Scientist: An arginine sits on a loop of our target, Ribonuclease VapC, beside helices rich in leucine. The binder is a nanobody, and both chains are numbered sequentially, without antibody numbering.
The target is: MAVVDSGPLIAALNRADPHHRSCLEILTSLRHDVVVPALCVAEVAYLIGRRLGAEVEASFLAGLQALDVQGPSPEDWPPVAELVRRFADLPLGGTDASVVVLAERLEADHLVTLDRCHFSVVRPRGVEVLFPKRGG
The starting binder is: QVQLVETGGGLVQPGGSLKLSCAASGSISSLFFMGWYRQAPGKQRELVATMYPGGKTESEDSVKGRFTISRDNAKNTVYLQMNSLKPEDTAVYYCNAFRLVGGGEEYWGQGTQVTVSS

Predicted structure:
Amino acid sequence: MAVVDSGPLIAALNRADPHHRSCLEILTSLRHDVVVPALCVAEVAYLIGRRLGAEVEASFLAGLQALDVQGPSPEDWPPVAELVRRFADLPLGGTDASVVVLAERLEADHLVTLDRCHFSVVRPRGVEVLFPKRGG
Amino acid sequence: QVQLVETGGGLVQPGGSLKLSCAASGSISSLFFMGWYRQAPGKQRELVATMYPGGKTESEDSVKGRFTISRDNAKNTVYLQMNSLKPEDTAVYYCNAFRLVGGGEEYWGQGTQVTVSS
Repeated sequence: MAVVDSGPLIAALNRADPHHRSCLEILTSLRHDVVVPALCVAEVAYLIGRRLGAEVEASFLAGLQALDVQGPSPEDWPPVAELVRRFADLPLGGTDASVVVLAERLEADHLVTLDRCHFSVVRPRGVEVLFPKRGG
Repeated sequence: QVQLVETGGGLVQPGGSLKLSCAASGSISSLFFMGWYRQAPGKQRELVATMYPGGKTESEDSVKGRFTISRDNAKNTVYLQMNSLKPEDTAVYYCNAFRLVGGGEEYWGQGTQVTVSS
């Protein structure tokens, strides 16, 4: 089971993105073993709607019916807040902190991300971070 | 399950035109991202044009102004109109469709050869 953050989802929706092929192939190979953090959905929807328009945003949102979208449980919020405070100088934002906490709670095998800046430093315990390659 | 079949390739002189067709067998909804790629011998496959859900289109810089992607929903078919063809456009052209459902769903056609030669 893998947690997939905003970057790979955005790249998969845009054929011109340098990571498009690798992100789409990872998503297709994972099939139904993908979990999408709910805060990432809001981020993707905002960026896709602004960049590609409302029809593409609507297509993305309709597609979520078949994805496993999960938000923080009530007990996740204190650890999320603590990560934001601890990594304020990075900075680590609330969305990225929620991805870490969710991946740990779900005991994910992988976290798939394009954000080397944050996730080379902030590592979810017991979770392997995968950075999709450029090109294709 | 979706199958994509390209037709319309062939030999054409520089400056000529071709229209490629990609007929889909099976259900394609308006949620699919449709597109055309090409692969020349010894080169990596490259994006040529895309059509987003809702019908917005983009052509890559190398073919902008010369190639246009379009769709006929009634015939379940996507087209690539190629004008002002150059020898460097010689490649196998592939139709592609994807949508993000259950972690992703993607289909490729088998390709059609386009040769631009004097």

Colleague: That is target Arg15, initially surrounded by binder residues including Phe33, Tyr37, Thr50 and Asn96. Every structure and binding effect we discuss is computed, not measured.

Scientist: Suppose the starting design acquires p.Leu31Phe + p.Leu100Gln + p.Gly102Phe. Which way would binding move?

Colleague: Upward, the predictions say, so this becomes the working design. Binder Gly102 in CDR3 only grazes the target, whereas phenylalanine settles against target Leu9, Leu27, Phe60, Gly63 and Leu67. Binder positions 31 and 100 lose their steady contacts, and the pose shifts, bringing binder Phe32 against target Leu13, Val56 and Ser59. Burying the ring at 102 plausibly helps, but no substitution is isolated.

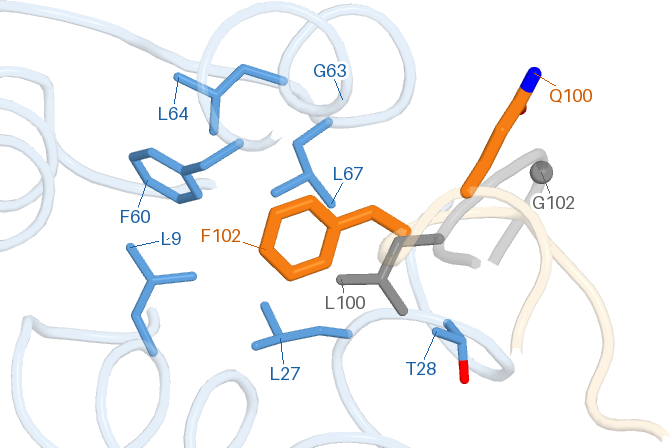
Binder p.Gly102Phe and p.Leu100Gln with target Leu9, Leu27, Phe60 and Leu67, the old binder overlaid on the new pose (old side chains gray, new orange, target blue). These views use one predicted model apiece and draw its polar contacts as dashes; a bond that most other predictions lack is treated as absent in the text.

Scientist: Does p.Thr50Leu leave binding unchanged?

Colleague: No, predicted binding drops sharply. Binder Thr50 in CDR2 now only brushes target Arg15, and the leucine variant cannot be placed reliably. A larger, wholly nonpolar side chain may be unwelcome beside that charge.

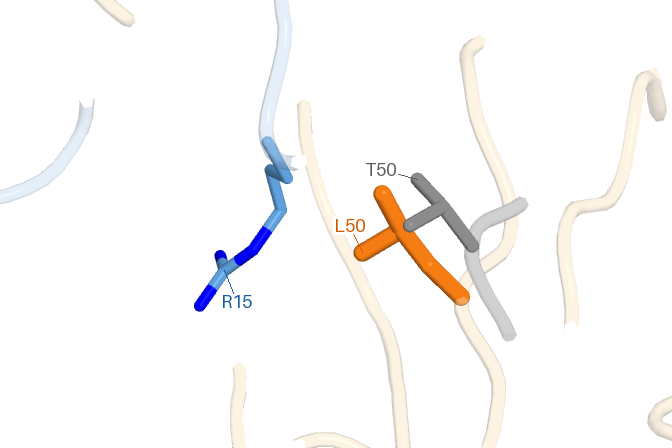
Binder p.Thr50Leu with target Arg15.

Scientist: How should p.Tyr52His + p.Asn96Gln rank against the working design?

Colleague: Far below it in predicted binding. Binder Tyr52 rests against target Leu52 and Val56, and binder Asn96 hydrogen-bonds to target Arg15. Histidine may cover less surface and glutamine may overshoot the bond, but there is no dependable structure to check.

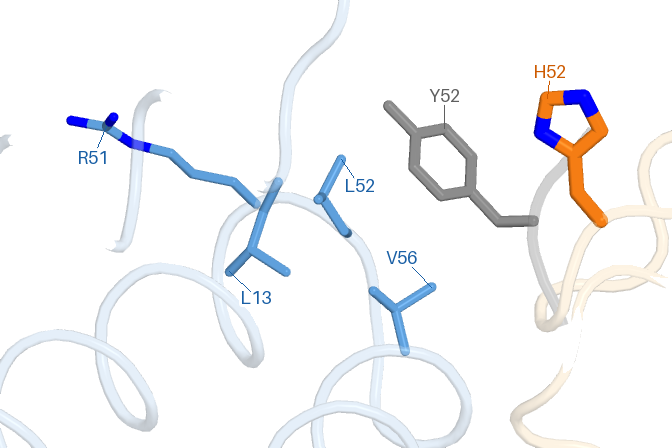
Binder p.Tyr52His with target Leu13, Arg51, Leu52 and Val56.

Scientist: Does p.Pro53Val + p.Phe98Val tend to improve or spoil binding?

Colleague: It is predicted to improve it, and both substitutions are kept. Binder position 53 trades target Ser59 for Glu55 and Val56, while position 98 largely withdraws from target Leu24. Binder Tyr52 gains a hydrogen bond to the backbone of target Arg15. Removing proline may let CDR2 settle better, though either substitution could be responsible.

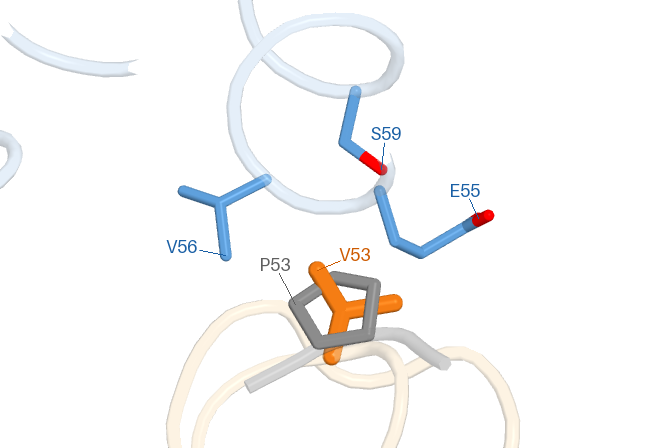
Binder p.Pro53Val with target Glu55, Val56 and Ser59.

Scientist: In which direction does p.Tyr52Arg push binding?

Colleague: Steeply downward, as modelled. The binder's tyrosine lies against target Arg15, Leu52 and Val56, while the variant has no trustworthy placement. Arginine probably suits neither the nonpolar surface nor the nearby positive charge.

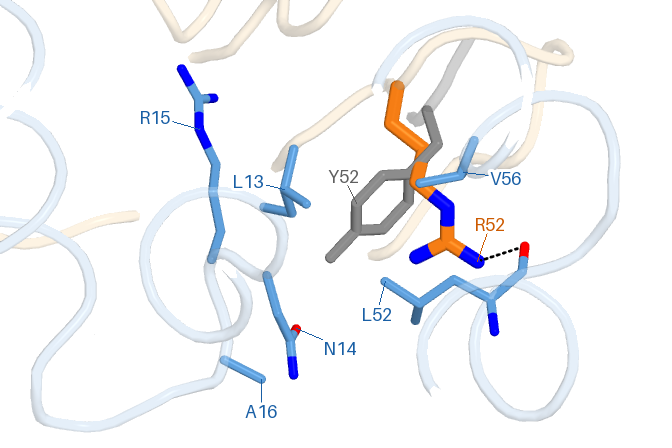
Binder p.Tyr52Arg with target Arg15, Leu52 and Val56.

Scientist: If the working design acquires p.Phe33Tyr + p.Glu58Gln + p.Phe102Arg, where would binding go?

Colleague: A long way down, by prediction. Binder Phe33 contacts target Leu13, Arg15 and His20, and binder Glu58 forms a salt bridge with target Arg51. The variant's arrangement is uncertain, but adding a hydroxyl, neutralizing that bridge or bringing charge to the hydrophobic patch under binder position 102 could each hurt.

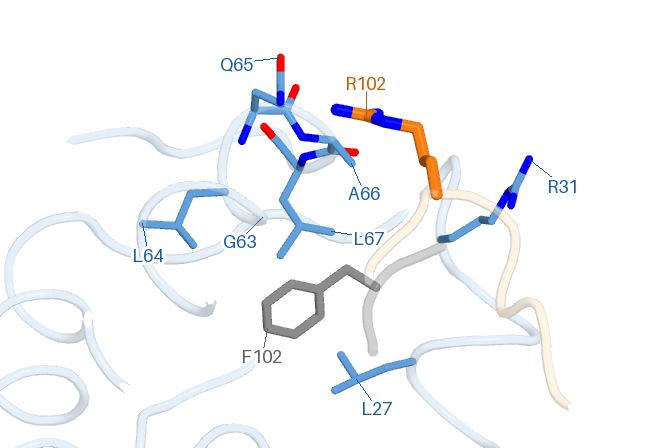
Binder p.Phe102Arg, overlaid on the earlier pose, with target Leu27, Arg31, Leu64 and Leu67.

Scientist: Is binding the same after p.Lys56Val?

Colleague: No, computed binding rises, and valine joins the working design. Both side chains touch target Leu52. Valine may suit that leucine better, and it removes a positive charge near target Arg51. Elsewhere, binder Phe32 reaches target Phe60, and the backbone of binder Met34 hydrogen-bonds to target Arg15, which binder Tyr52 releases.

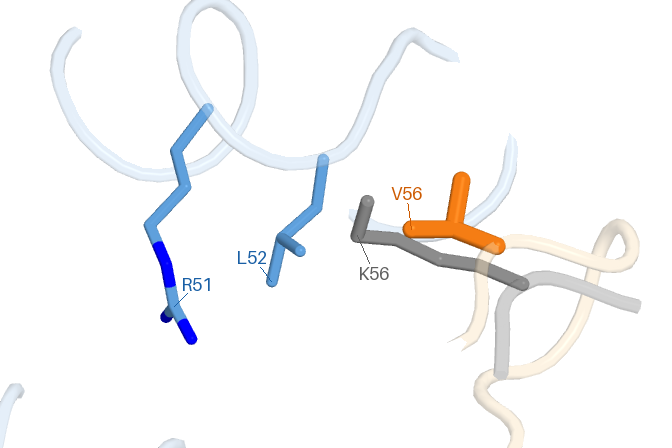
Binder p.Lys56Val with target Arg51 and Leu52.

Scientist: Where does p.Tyr52Arg rank against this updated working design?

Colleague: Far below it, in the predictions. Arginine still touches target Leu52 and Val56, exchanging tyrosine's hydrogen bond to target Arg51 for one to the Leu52 backbone. However, the contacts just gained by binder Phe32 and Met34 disappear. Reaching the same neighbors apparently does not replace a neutral aromatic ring.

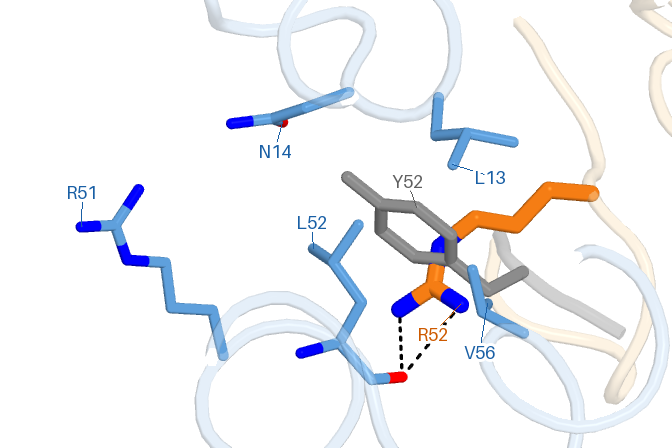
Binder p.Tyr52Arg with target Arg51, Leu52 and Val56.

Scientist: Would p.Phe33Glu + p.Val53Ala + p.Phe102Tyr help or harm binding?

Colleague: It is expected to harm it greatly. Binder Glu33 gains a salt bridge to target Arg15 but gives up Leu13 and His20. Binder Ala53 keeps valine's partners, and binder Tyr102 stays in the hydrophobic patch, hydrogen-bonding to the backbone of target Leu9. The new polar bonds may not repay the lost nonpolar contact and the cost of burying polar groups.

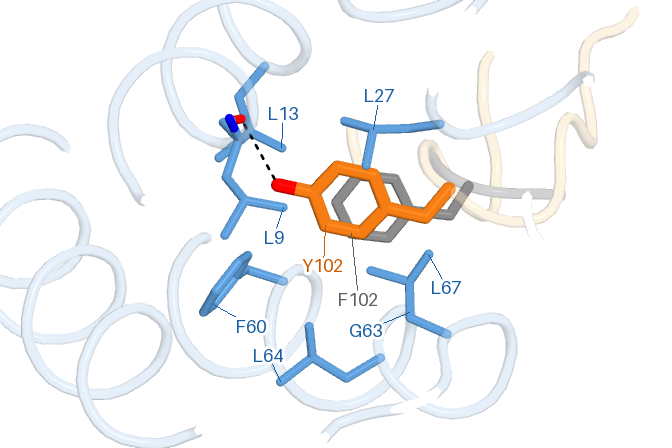
Binder p.Phe102Tyr with target Leu9, Leu13, Leu27, Phe60 and Leu67.

Scientist: Which way does p.Tyr52Asp + p.Val101Tyr + p.Phe102Glu push binding?

Colleague: Strongly downward, as computed. Binder Tyr52 and Phe102 both cover nonpolar surface, and binder Val101 touches target Leu13. No reliable complex emerges in this round. Replacing the rings with carboxylates, which prefer water, is a likely cause.

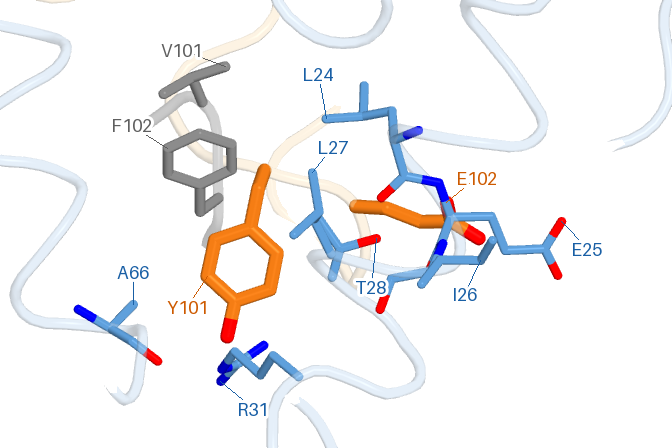
Binder p.Phe102Glu and p.Val101Tyr, overlaid on the earlier pose, with target Leu24, Leu27, Thr28 and Arg31.

Scientist: Imagine the working design with p.Phe32Val + p.Thr50Tyr + p.Val101Tyr. How would binding move?

Colleague: Far downward, the modelling suggests. Binder Phe32 spans target Leu13, Val56, Ser59 and Phe60, whereas valine merely skims Ser59. Binder Tyr101 takes over that surface and binder Tyr50 meets target Ala16, but binder Phe33 loses target Leu13 and His20. In this combination, a ring supplied from another loop seems not to compensate.

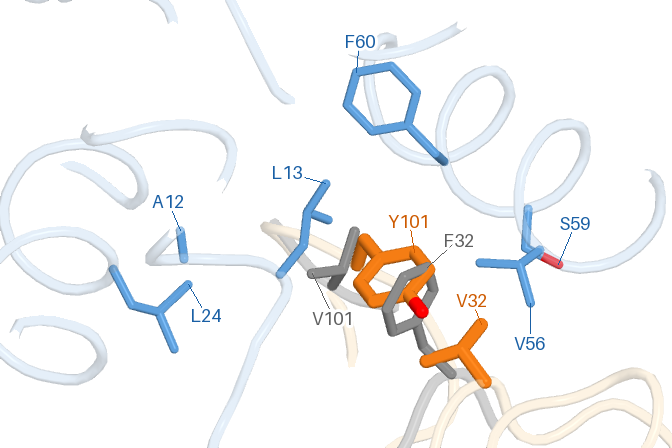
Binder p.Val101Tyr and p.Phe32Val with target Leu13, Val56, Ser59 and Phe60.

Scientist: Does binding hold steady with p.Gly35Trp + p.Val53Ser + p.Gly104Lys?

Colleague: No, it is predicted to fall heavily. Binder Gly35 and Gly104 lightly touch target Arg15 and Thr28, respectively, and binder Val53 leans on target Glu55 and Val56. Tryptophan might crowd the arginine, but the variant's position is too uncertain for contacts to explain the loss.

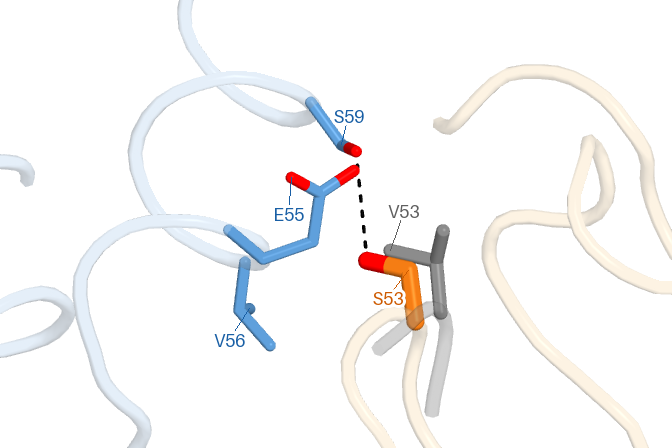
Binder p.Val53Ser with target Glu55, Val56 and Ser59.

Scientist: How does p.Phe102Leu + p.Glu106Ala compare with the working design?

Colleague: Its predicted binding is much weaker. Of phenylalanine's partners, binder Leu102 retains only target Leu27 and Leu67, and alanine removes binder Glu106's salt bridge to target Arg21. Leucine may be too small for the patch, though this round cannot separate the losses.

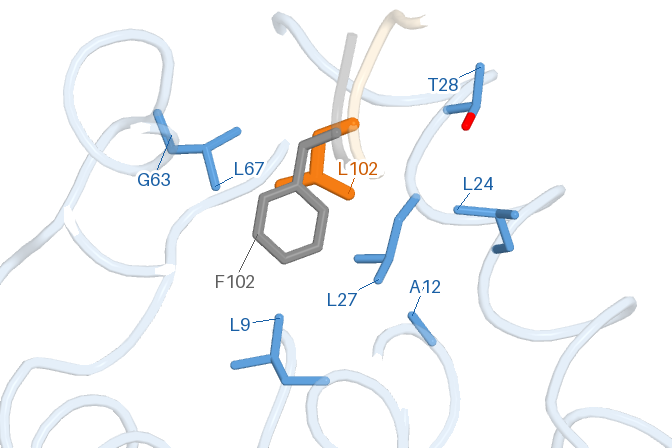
Binder p.Phe102Leu with target Leu9, Leu27 and Leu67.

Scientist: Is p.Tyr52Phe + p.Gly54Glu likely to improve binding or spoil it?

Colleague: To spoil it badly, by prediction. Binder Phe52 stays against target Leu52 and Val56 but lacks the hydroxyl for bonding to target Arg51. Binder Glu54 presses a negative charge against target Glu55, which glycine hardly reaches. Repulsion, the missing bond or both may be responsible.

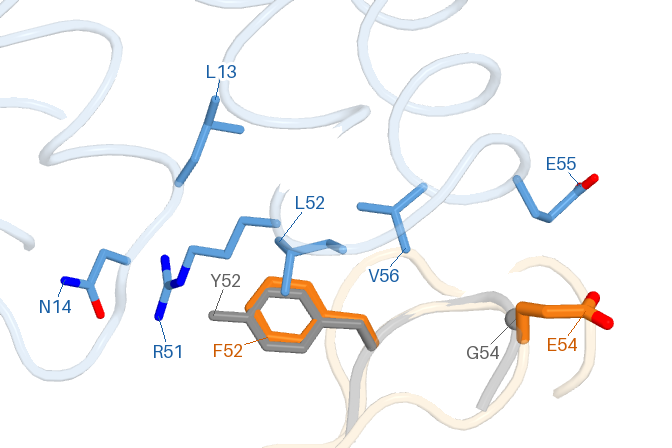
Binder p.Tyr52Phe and p.Gly54Glu with target Arg51, Leu52, Glu55 and Val56.

Scientist: Where does p.Phe32Met + p.Asn96Gly + p.Gly104Pro send binding?

Colleague: Sharply downward, as modelled. Binder Met32 keeps target Val56 and Ser59 but misses Leu13 and Phe60. Target Arg15 loses its hydrogen bonds to binder positions 96 and 34, and binder Pro104 makes no lasting contact. Thinner packing and a looser hold on the arginine may both contribute.

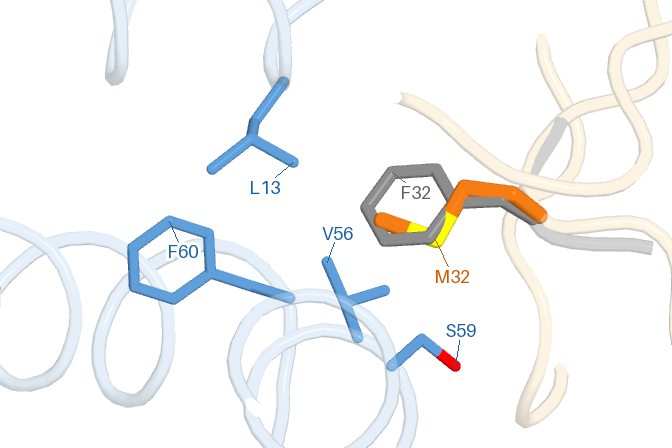
Binder p.Phe32Met with target Leu13, Val56, Ser59 and Phe60.

Scientist: Which design comes out best overall?

Colleague: The one carrying p.Leu31Phe + p.Pro53Val + p.Lys56Val + p.Phe98Val + p.Leu100Gln + p.Gly102Phe. It is predicted to bind far better than the start, with a confidently modelled interface.
Its sequence is: QVQLVETGGGLVQPGGSLKLSCAASGSISSFFFMGWYRQAPGKQRELVATMYVGGVTESEDSVKGRFTISRDNAKNTVYLQMNSLKPEDTAVYYCNAVRQVFGGEEYWGQGTQVTVSS

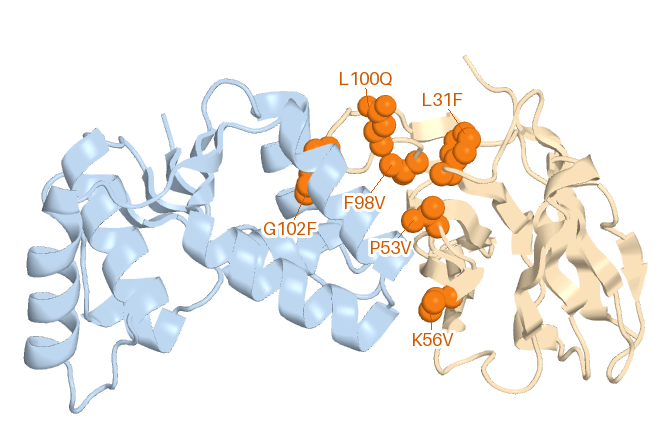
The whole final complex, with the target pale blue, the binder pale orange and side chains that differ from the start as orange spheres.

Scientist: So what does this target want from a binder?

Colleague: The predictions favor aromatic rings over its nonpolar helices. Binder Phe102 covers the patch around target Leu9, Leu27, Phe60 and Leu67, while binder Phe32 and Phe33 both meet target Leu13. Binder Tyr52 covers target Leu52 and Val56 and hydrogen-bonds to Arg51, with compact valines nearby at binder positions 53 and 56.

They also favor polar partners for the target's arginines: binder Asn96 and the Met34 backbone for Arg15, binder Glu58 for Arg51, and binder Glu106 for Arg21.

The clearest things to avoid in the binder are arginine at 52 and leucine at 50, each predicted to be costly alone. Less certainly, since the evidence comes from combined substitutions, the predictions disfavor charged, polar or smaller replacements for the phenylalanines at 32, 33 and 102, and an acid beside target Glu55.